The target is a DUF551 domain-containing protein from Pseudomonas.

Target sequence: MSQWIKCSDRLPGDELDGMMVIVAVQHCRRGLIAEADIWRKGKRKGSFDFWSKATHWQPLPAPPDADELEQQAQHQGKAVKP

Starting antibody Fv, numbered sequentially along each chain: VH: QVQLQESGPGLVKPSETLSLTCTVSGQIDSDDRFHWVRQAPGKGLEWLGVIDYDGDAEYNTPFTSRLTISVDTSKNQFSLKLSSVTAADTAVYYCARQDSPSDTHWGQGTLVTVSS VL: EIVLTQSPDFQSVTPKEKVTITCRASQSLYNRLHWYQQKPDQSPKLLIKHASTLESGIPSRFSGSGSGTDFTLTINSLEAEDAATYYCQQGLRMPLTFGQGTKLEIK

Modelled complex:
Amino acid sequence: MSQWIKCSDRLPGDELDGMMVIVAVQHCRRGLIAEADIWRKGKRKGSFDFWSKATHWQPLPAPPDADELEQQAQHQGKAVKP
Amino acid sequence: QVQLQESGPGLVKPSETLSLTCTVSGQIDSDDRFHWVRQAPGKGLEWLGVIDYDGDAEYNTPFTSRLTISVDTSKNQFSLKLSSVTAADTAVYYCARQDSPSDTHWGQGTLVTVSS
Amino acid sequence: EIVLTQSPDFQSVTPKEKVTITCRASQSLYNRLHWYQQKPDQSPKLLIKHASTLESGIPSRFSGSGSGTDFTLTINSLEAEDAATYYCQQGLRMPLTFGQGTKLEIK
């Protein structure tokens, strides 16, 4: 479902400046973790607000309402009619 | 159990530089962020700035011209210098170690009085 | 800068009663809102992280709720030791900011 993007391949774009994303971090004590963080563009280069050593990122996932609507559509499709 | 300890002069003259050091027990981790926060008598908490392990600092906007935060990883210390102080800089100064976006451990605080 | 506004500024409460303190943010914080307790001559002590997660060692009479811009700290059965000043703090954007504080006294 969610796809991790390597920070070495690409970082978030300017449209995500100040926005929450999910990052993956190899933490010295906690091992491999996933955390929410803020992407900030810089004058020359952007960075994550706390997890500056993040190796991967992905956009914030869609809210549950999309899943509810999908379930409703699936349920209506099971009904005996077009 | 105290993991951080502020130290420095408790009295500073106007126009001089306020200088504080925070000693961290244990080893500084590369993911840690180190903050300075102050609280004027009878007032709320004011964030001053942060520094990471690599020495990259960010300062609250009112302090960008007067505040320097530094780190010495060989001594497990980070420091604050606030230049050109006035009576308005009288406060309890706290150092804090942040090891996640939500987890922050505070020192005991040290009162610095700015007075002639 | 994200402004946090707490309510009330001050409250005098009888032991065993329920206390509710609110924090309103000028921008959505998602769940990046934390609550601190500060007793006189002490450093702030983390109570609630990420809006609703109780910090280890904090009594269960404390709870937090809310998301987005409206957050609430609740003390379900006030103890005398809970007399303190309470601050909300946002951890979403630099500069990090605190609410102005809510002072809680015991009658």

All structures and binding effects here are predicted rather than measured, and they may be mistaken.

The mutant combining VH R33K, S100T and P101N should bind the target less tightly than the starting design, our first running best. Originally, VH Arg33 lies against target Phe50 and hydrogen-bonds to its backbone, VH Pro101 rests on target Phe50 and Trp51, and VH Ser100 only grazes that pair. The mutant cannot be placed reliably, so its contacts are unknown. Polar asparagine may be a poor partner for two aromatic rings.

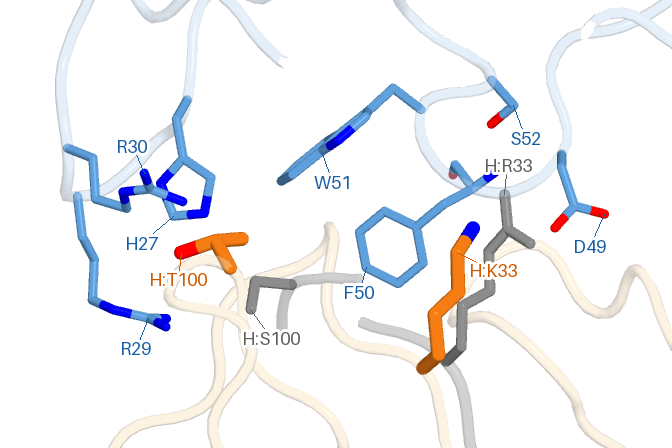
VH R33K and S100T on the earlier pose near target Phe50 and Trp51, with old side chains gray, new ones orange and target residues blue. These views use one predicted model apiece and draw its polar contacts as dashes; the text counts only contacts that most of the models share.

Here's what VH R33K and P101I with VL R93Y do to this binder: they lower its predicted affinity. Again, no trustworthy pose emerges. Removing VL Arg93 might relieve repulsion from target Arg40, but any benefit is apparently outweighed, perhaps by disturbing both VH contacts with target Phe50. The starting design stays.

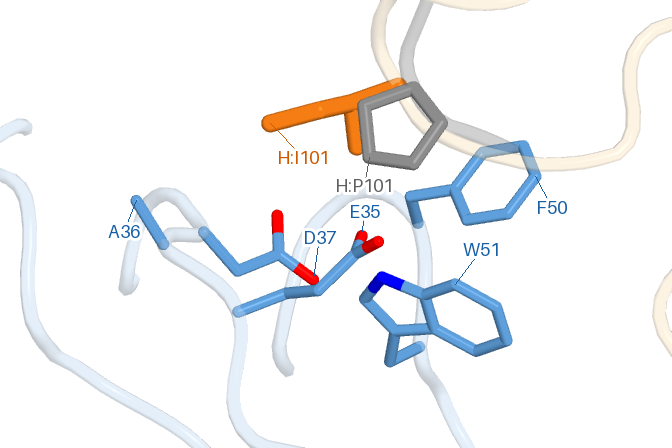
VH P101I beside target Glu35, Phe50 and Trp51.

Introduced into the binder, VH R33K and D99M with VL M94R give a greatly improved predicted affinity, and all three are carried forward. VH Lys33 keeps arginine's contacts with target Phe50, so lysine alone is unlikely to explain the earlier losses, while VH Met99 remains peripheral. Where VL Met94 only brushed target Arg40, arginine reaches target Asp49, making a salt bridge and a backbone hydrogen bond. That pairing plausibly outweighs the like charge nearby, although its contribution is not isolated.

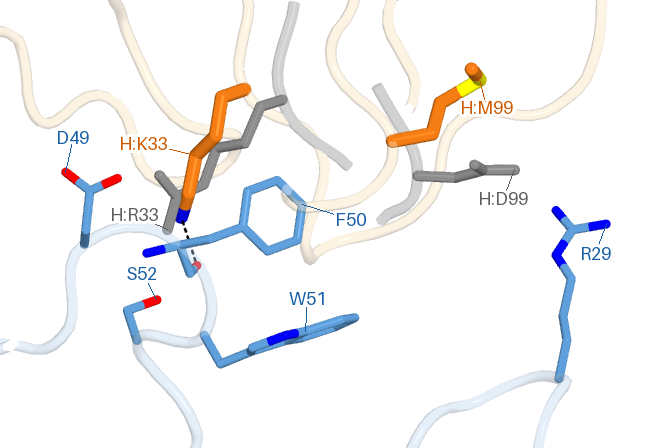
VH R33K and D99M near target Asp49, Phe50 and Trp51.

For VH Q27F, D31Y and P101I, modelled binding is weaker than that of the running best. VH Phe27 gives up glutamine's hydrogen bond to target Arg29. VH Tyr31 spreads beyond target Trp51 to Val25, His27, Phe50 and Lys53, while VH Ile101 leaves the aromatic pair for target Met20 and the Ala36 to Ile38 strand. The pose shifts, and VL Tyr30 and Arg32 lose target Met20. New contacts in one loop can apparently cost those of another.

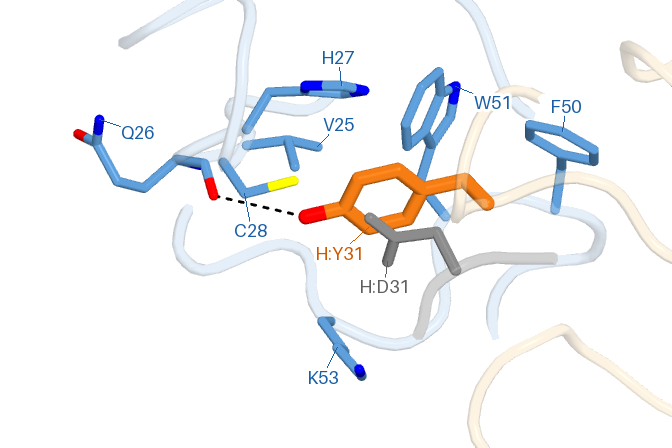
VH D31Y among target Val25, His27, Phe50, Trp51 and Lys53.

The prediction for VH Q27F and P101Y with VL Y30N reads affinity-enhancing, making this the running best. VH Tyr101 trades proline's aromatic partners for target Met20, Ala36, Asp37 and Ile38, a partly nonpolar surface that may suit a broad ring. VL Asn30 sits against target Gly18 instead of Met20, and VH Phe27 lets go of target Arg29. New hydrogen bonds may also help, joining VH Asp29 to target His27, VH Gln98 to target Asp49, and VL Arg32 to the target Gly18 backbone.

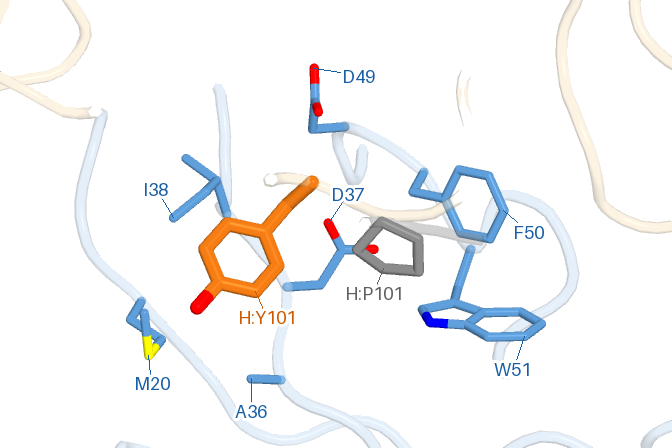
VH P101Y with target Met20, Ala36, Asp37 and Ile38.

VH S30R with VL N30L and R32K is expected to weaken binding sharply. VH Ser30 had been marginal, whereas both VL residues touched target Gly18, with VL Arg32 also lying on target Ile38. Lysine keeps the charge but lacks arginine's flat hydrogen-bonding group. That could matter, though without a dependable pose it remains a guess.

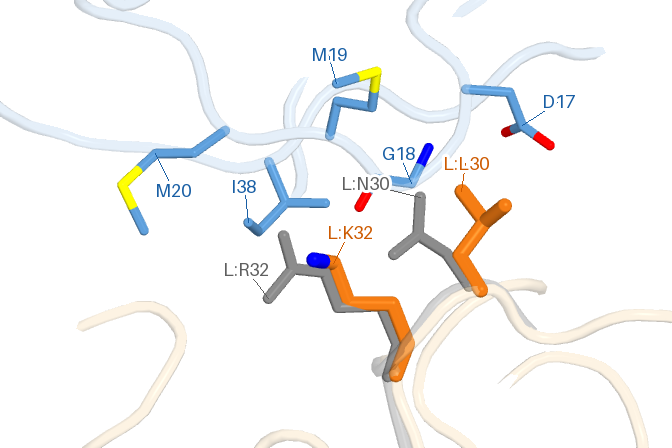
VL R32K and N30L on the earlier pose near target Gly18, Met20 and Ile38.

The mutant carrying VH Y101P with VL N30Y and L96R should bind more tightly than the running best, and it takes over. Two substitutions restore starting residues: VH Pro101 sits on target Glu35, Phe50 and Trp51, and VL Tyr30 covers target Met19, Met20 and Ile38 while bonding to the Met20 backbone. VL Arg96 replaces an idle leucine with a salt bridge to target Asp49, and VH Glu58 now pairs with target Arg40. Better charge matching is a plausible contributor.

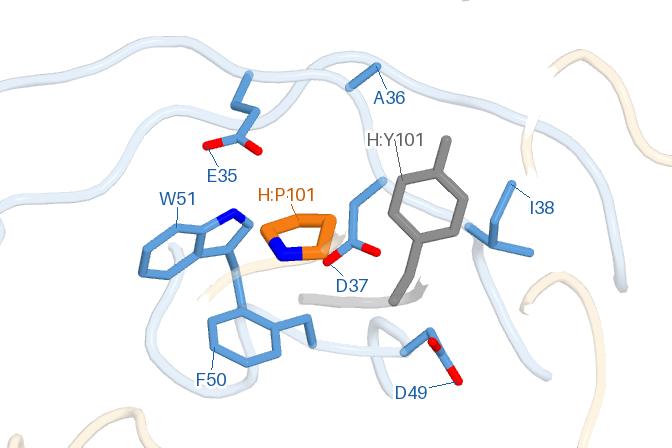
VH Y101P with target Glu35, Phe50 and Trp51.

Here's what VH D29L with VL Y30T and R94K does in the model: it lowers affinity greatly. VH Leu29 touches target Cys28 but forfeits the salt bridge to target Arg29. VL Thr30 seems too short to reach tyrosine's patch. VL Lys94 stays beside the positive target Arg40 while losing target Asp49, so it probably keeps the repulsion without the compensation.

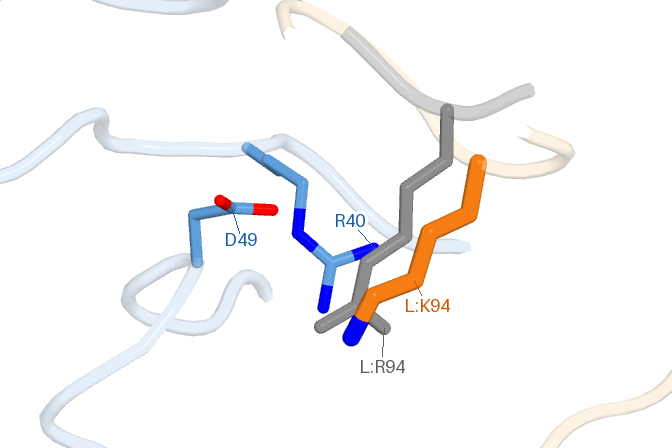
VL R94K near target Arg40 and Asp49.

Introduced together, VH S30D and P101I with VL R96W leave predicted affinity severely compromised. VH position 30 loses a backbone hydrogen bond with target Lys53, and neutral VL Trp96 cannot replace the salt bridge to target Asp49. VH Ile101 again abandons the aromatic pair for target Asp37 and Ile38, and VL Tyr30 loses target Met20 and Ile38. The two side chains may be competing for the same surface.

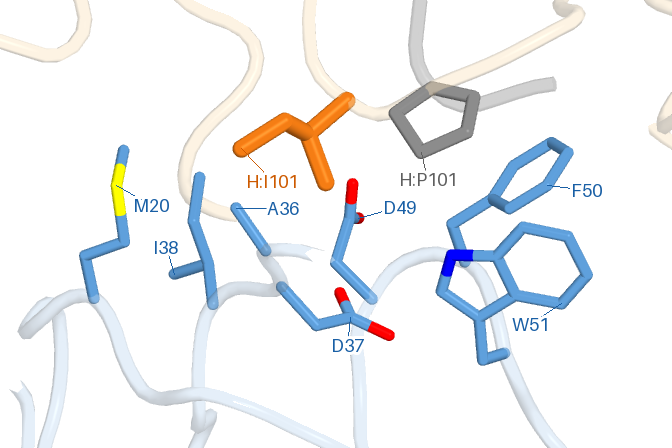
VH P101I with target Asp37, Ile38, Phe50 and Trp51.

With VH D52Q and VL R94Q and R96E, computed binding is far weaker than that of the running best. Both salt bridges to target Asp49 disappear, and VL Glu96 puts an acid where a base had complemented that aspartate. VH Gln52 gains a hydrogen bond to target Ser52, but VH Lys33 loses its bonds to target Ser52 and Phe50, and VH Glu58 parts from target Arg40. The damage appears to spread through the polar network.

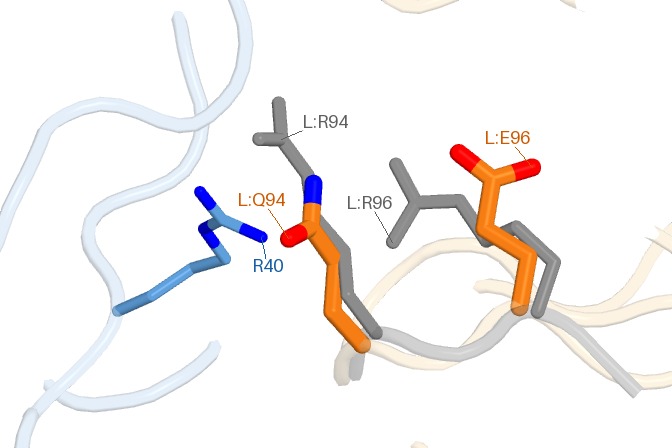
VL R94Q and R96E near target Arg40, with the old binder laid onto the new pose.

The prediction for VH D31I with VL Y30F and R94N reads strongly affinity-reducing. VH Ile31 keeps aspartate's contacts with target Phe50 and Trp51, which points suspicion toward VL. Lacking the hydroxyl, VL Phe30 loses the backbone bond to target Met20 and most of its packing, while the short, neutral VL Asn94 no longer engages target Asp49.

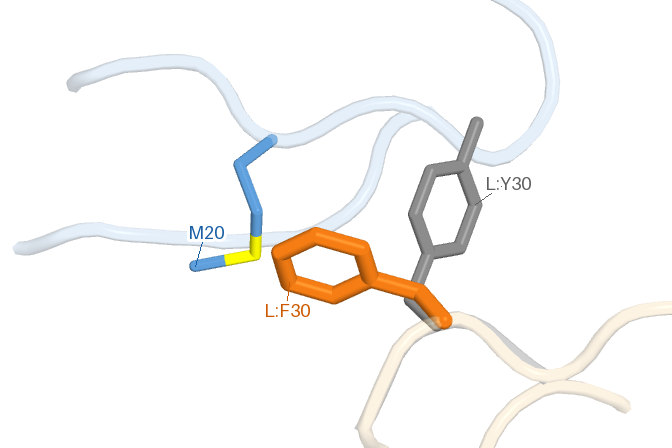
VL Y30F near target Met20, with the old binder laid onto the new pose.

VH F27W and P101Y with VL R32G are expected to weaken binding greatly. VH Trp27 gains contact with target Arg29, and VH Tyr101 moves over to target Met20, Asp37 and Ile38, but VL Gly32 loses arginine's hydrogen bond to the target Ala36 backbone. Because VH Tyr101 appeared in an earlier improvement, the glycine is a likelier cause. Alternatively, that tyrosine may fit only alongside the smaller VL Asn30.

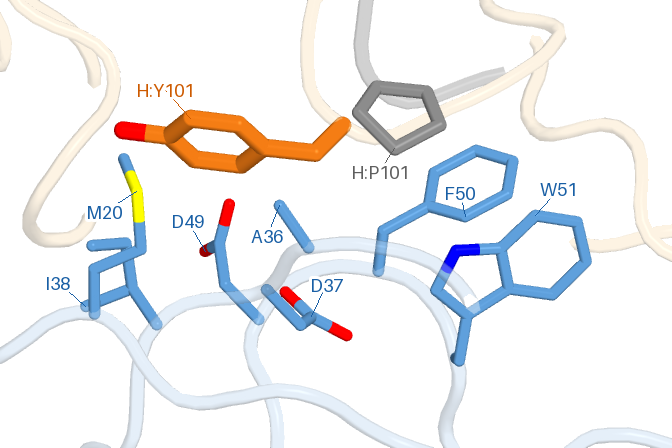
VH P101Y with target Met20, Asp37 and Ile38.

The VH F27S, D31V and P101K mutant should bind far less tightly than the running best. VH Phe27 hardly touched the target, but VH Asp31 and Pro101 both lay against target Phe50 and Trp51. A flexible, charged lysine may suit that spot less well than compact proline, although the mutant's placement is too uncertain to tell.

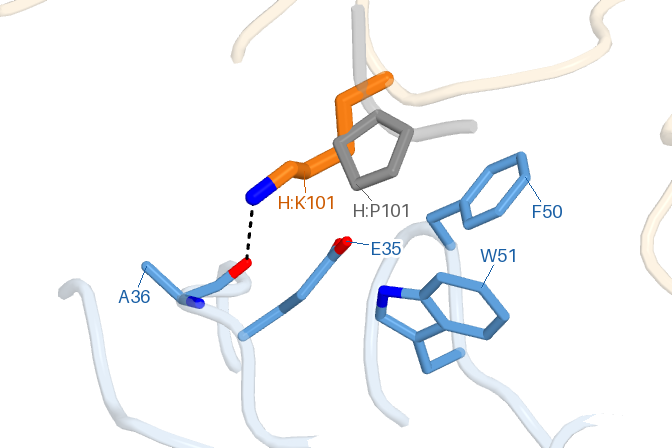
VH P101K beside target Glu35, Phe50 and Trp51.

Here's what VH F27I with VL Y30H and R94M does: it keeps predicted affinity about the same, and the running best stands. VH Ile27 has no stable contact. VL His30 still covers target Met19 and Met20 and finds a backbone hydrogen bond at target Gly18, apparently standing in for tyrosine. VL Met94 loses the bonds to target Asp49, and the contacts do not fully explain why this is tolerated. Perhaps VL Arg96 suffices when methionine also removes the repulsion from target Arg40.

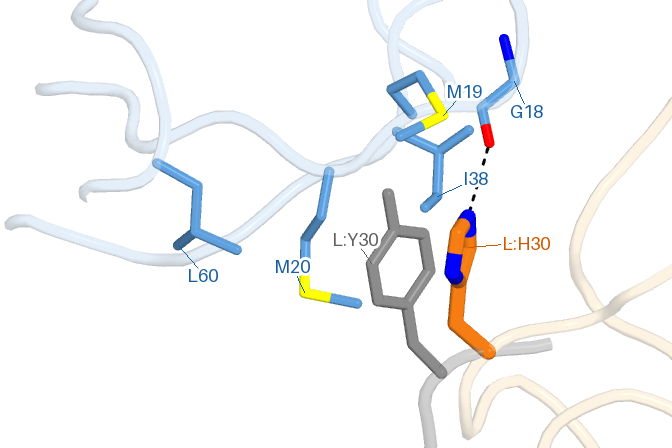
VL Y30H with target Gly18, Met19 and Met20.

Introduced into the binder, VH K33R and E58Q with VL Y30H give a much lower computed affinity. VH Arg33 reproduces lysine's contacts, but VH Gln58 reduces the salt bridge with target Arg40 to a hydrogen bond, and VH Asp54 loses its pairing with target Lys53. This time VL His30 touches only target Met20, without a backbone bond. Several conservative substitutions may add up to a large loss.

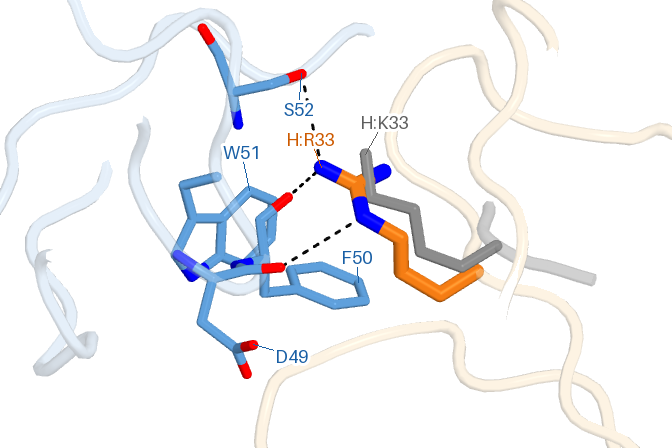
VH K33R beside target Phe50 and Ser52.

For VH F27L, D29N and S100P, predicted binding is far weaker than that of the running best. VH Leu27 stays clear of the target, and VH Asn29, similar in shape to aspartate but uncharged, loses the salt bridge to target Arg29. VH Pro100 settles onto target Phe50 and Trp51, but VH Pro101 loses target Glu35 and Phe50, suggesting that the added proline displaces its neighbour.

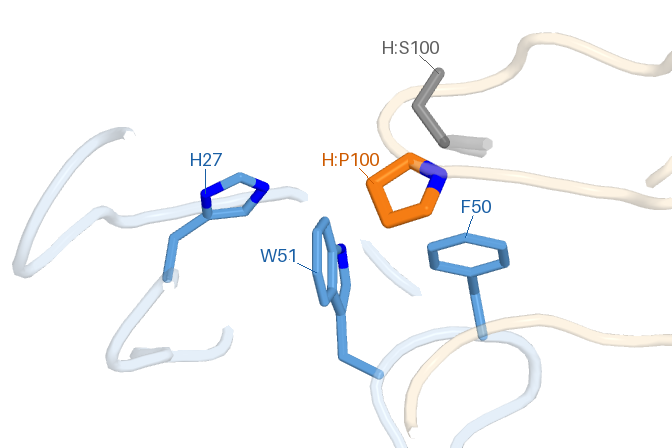
VH S100P with target His27, Phe50 and Trp51.

The best design overall is the seventh mutant, which differs from the start by VH Q27F, R33K and D99M and VL M94R and L96R. It is predicted to bind far better than the start, with a confidently modelled interface.

Final sequence: VH: QVQLQESGPGLVKPSETLSLTCTVSGFIDSDDKFHWVRQAPGKGLEWLGVIDYDGDAEYNTPFTSRLTISVDTSKNQFSLKLSSVTAADTAVYYCARQMSPSDTHWGQGTLVTVSS VL: EIVLTQSPDFQSVTPKEKVTITCRASQSLYNRLHWYQQKPDQSPKLLIKHASTLESGIPSRFSGSGSGTDFTLTINSLEAEDAATYYCQQGLRRPRTFGQGTKLEIK

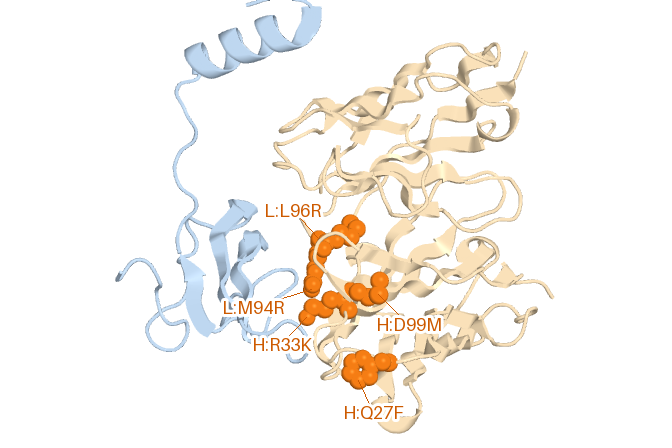
The final complex, with the target pale blue, the binder pale orange and side chains that differ from the start as orange spheres.

The predictions favor a binder that covers target Phe50 and Trp51 and matches the charges around them. Compact VH Pro101 lies on the rings alongside VH Asp31 and Gln98, while VH Lys33 bonds to target Ser52 and the Phe50 backbone. Acids at VH 29, 54 and 58 meet target Arg29, Lys53 and Arg40, respectively. Arginines at VL 94 and 96 meet target Asp49, although methionine at VL 94 is tolerated in one combination. Along the target's strands, the predictions favor a hydrogen-bonding ring at VL 30, most dependably tyrosine, and arginine at VL 32 to reach the backbone.

They disfavor neutralizing VH Asp29 or Glu58, replacing VL Arg32 or Arg96, adding proline at VH 100, and placing isoleucine, asparagine or lysine at VH 101, where tyrosine depends on context. Lysine, glutamine and asparagine at VL 94 also accompany large predicted losses. Since every mutant combines substitutions, each of these preferences is an inference.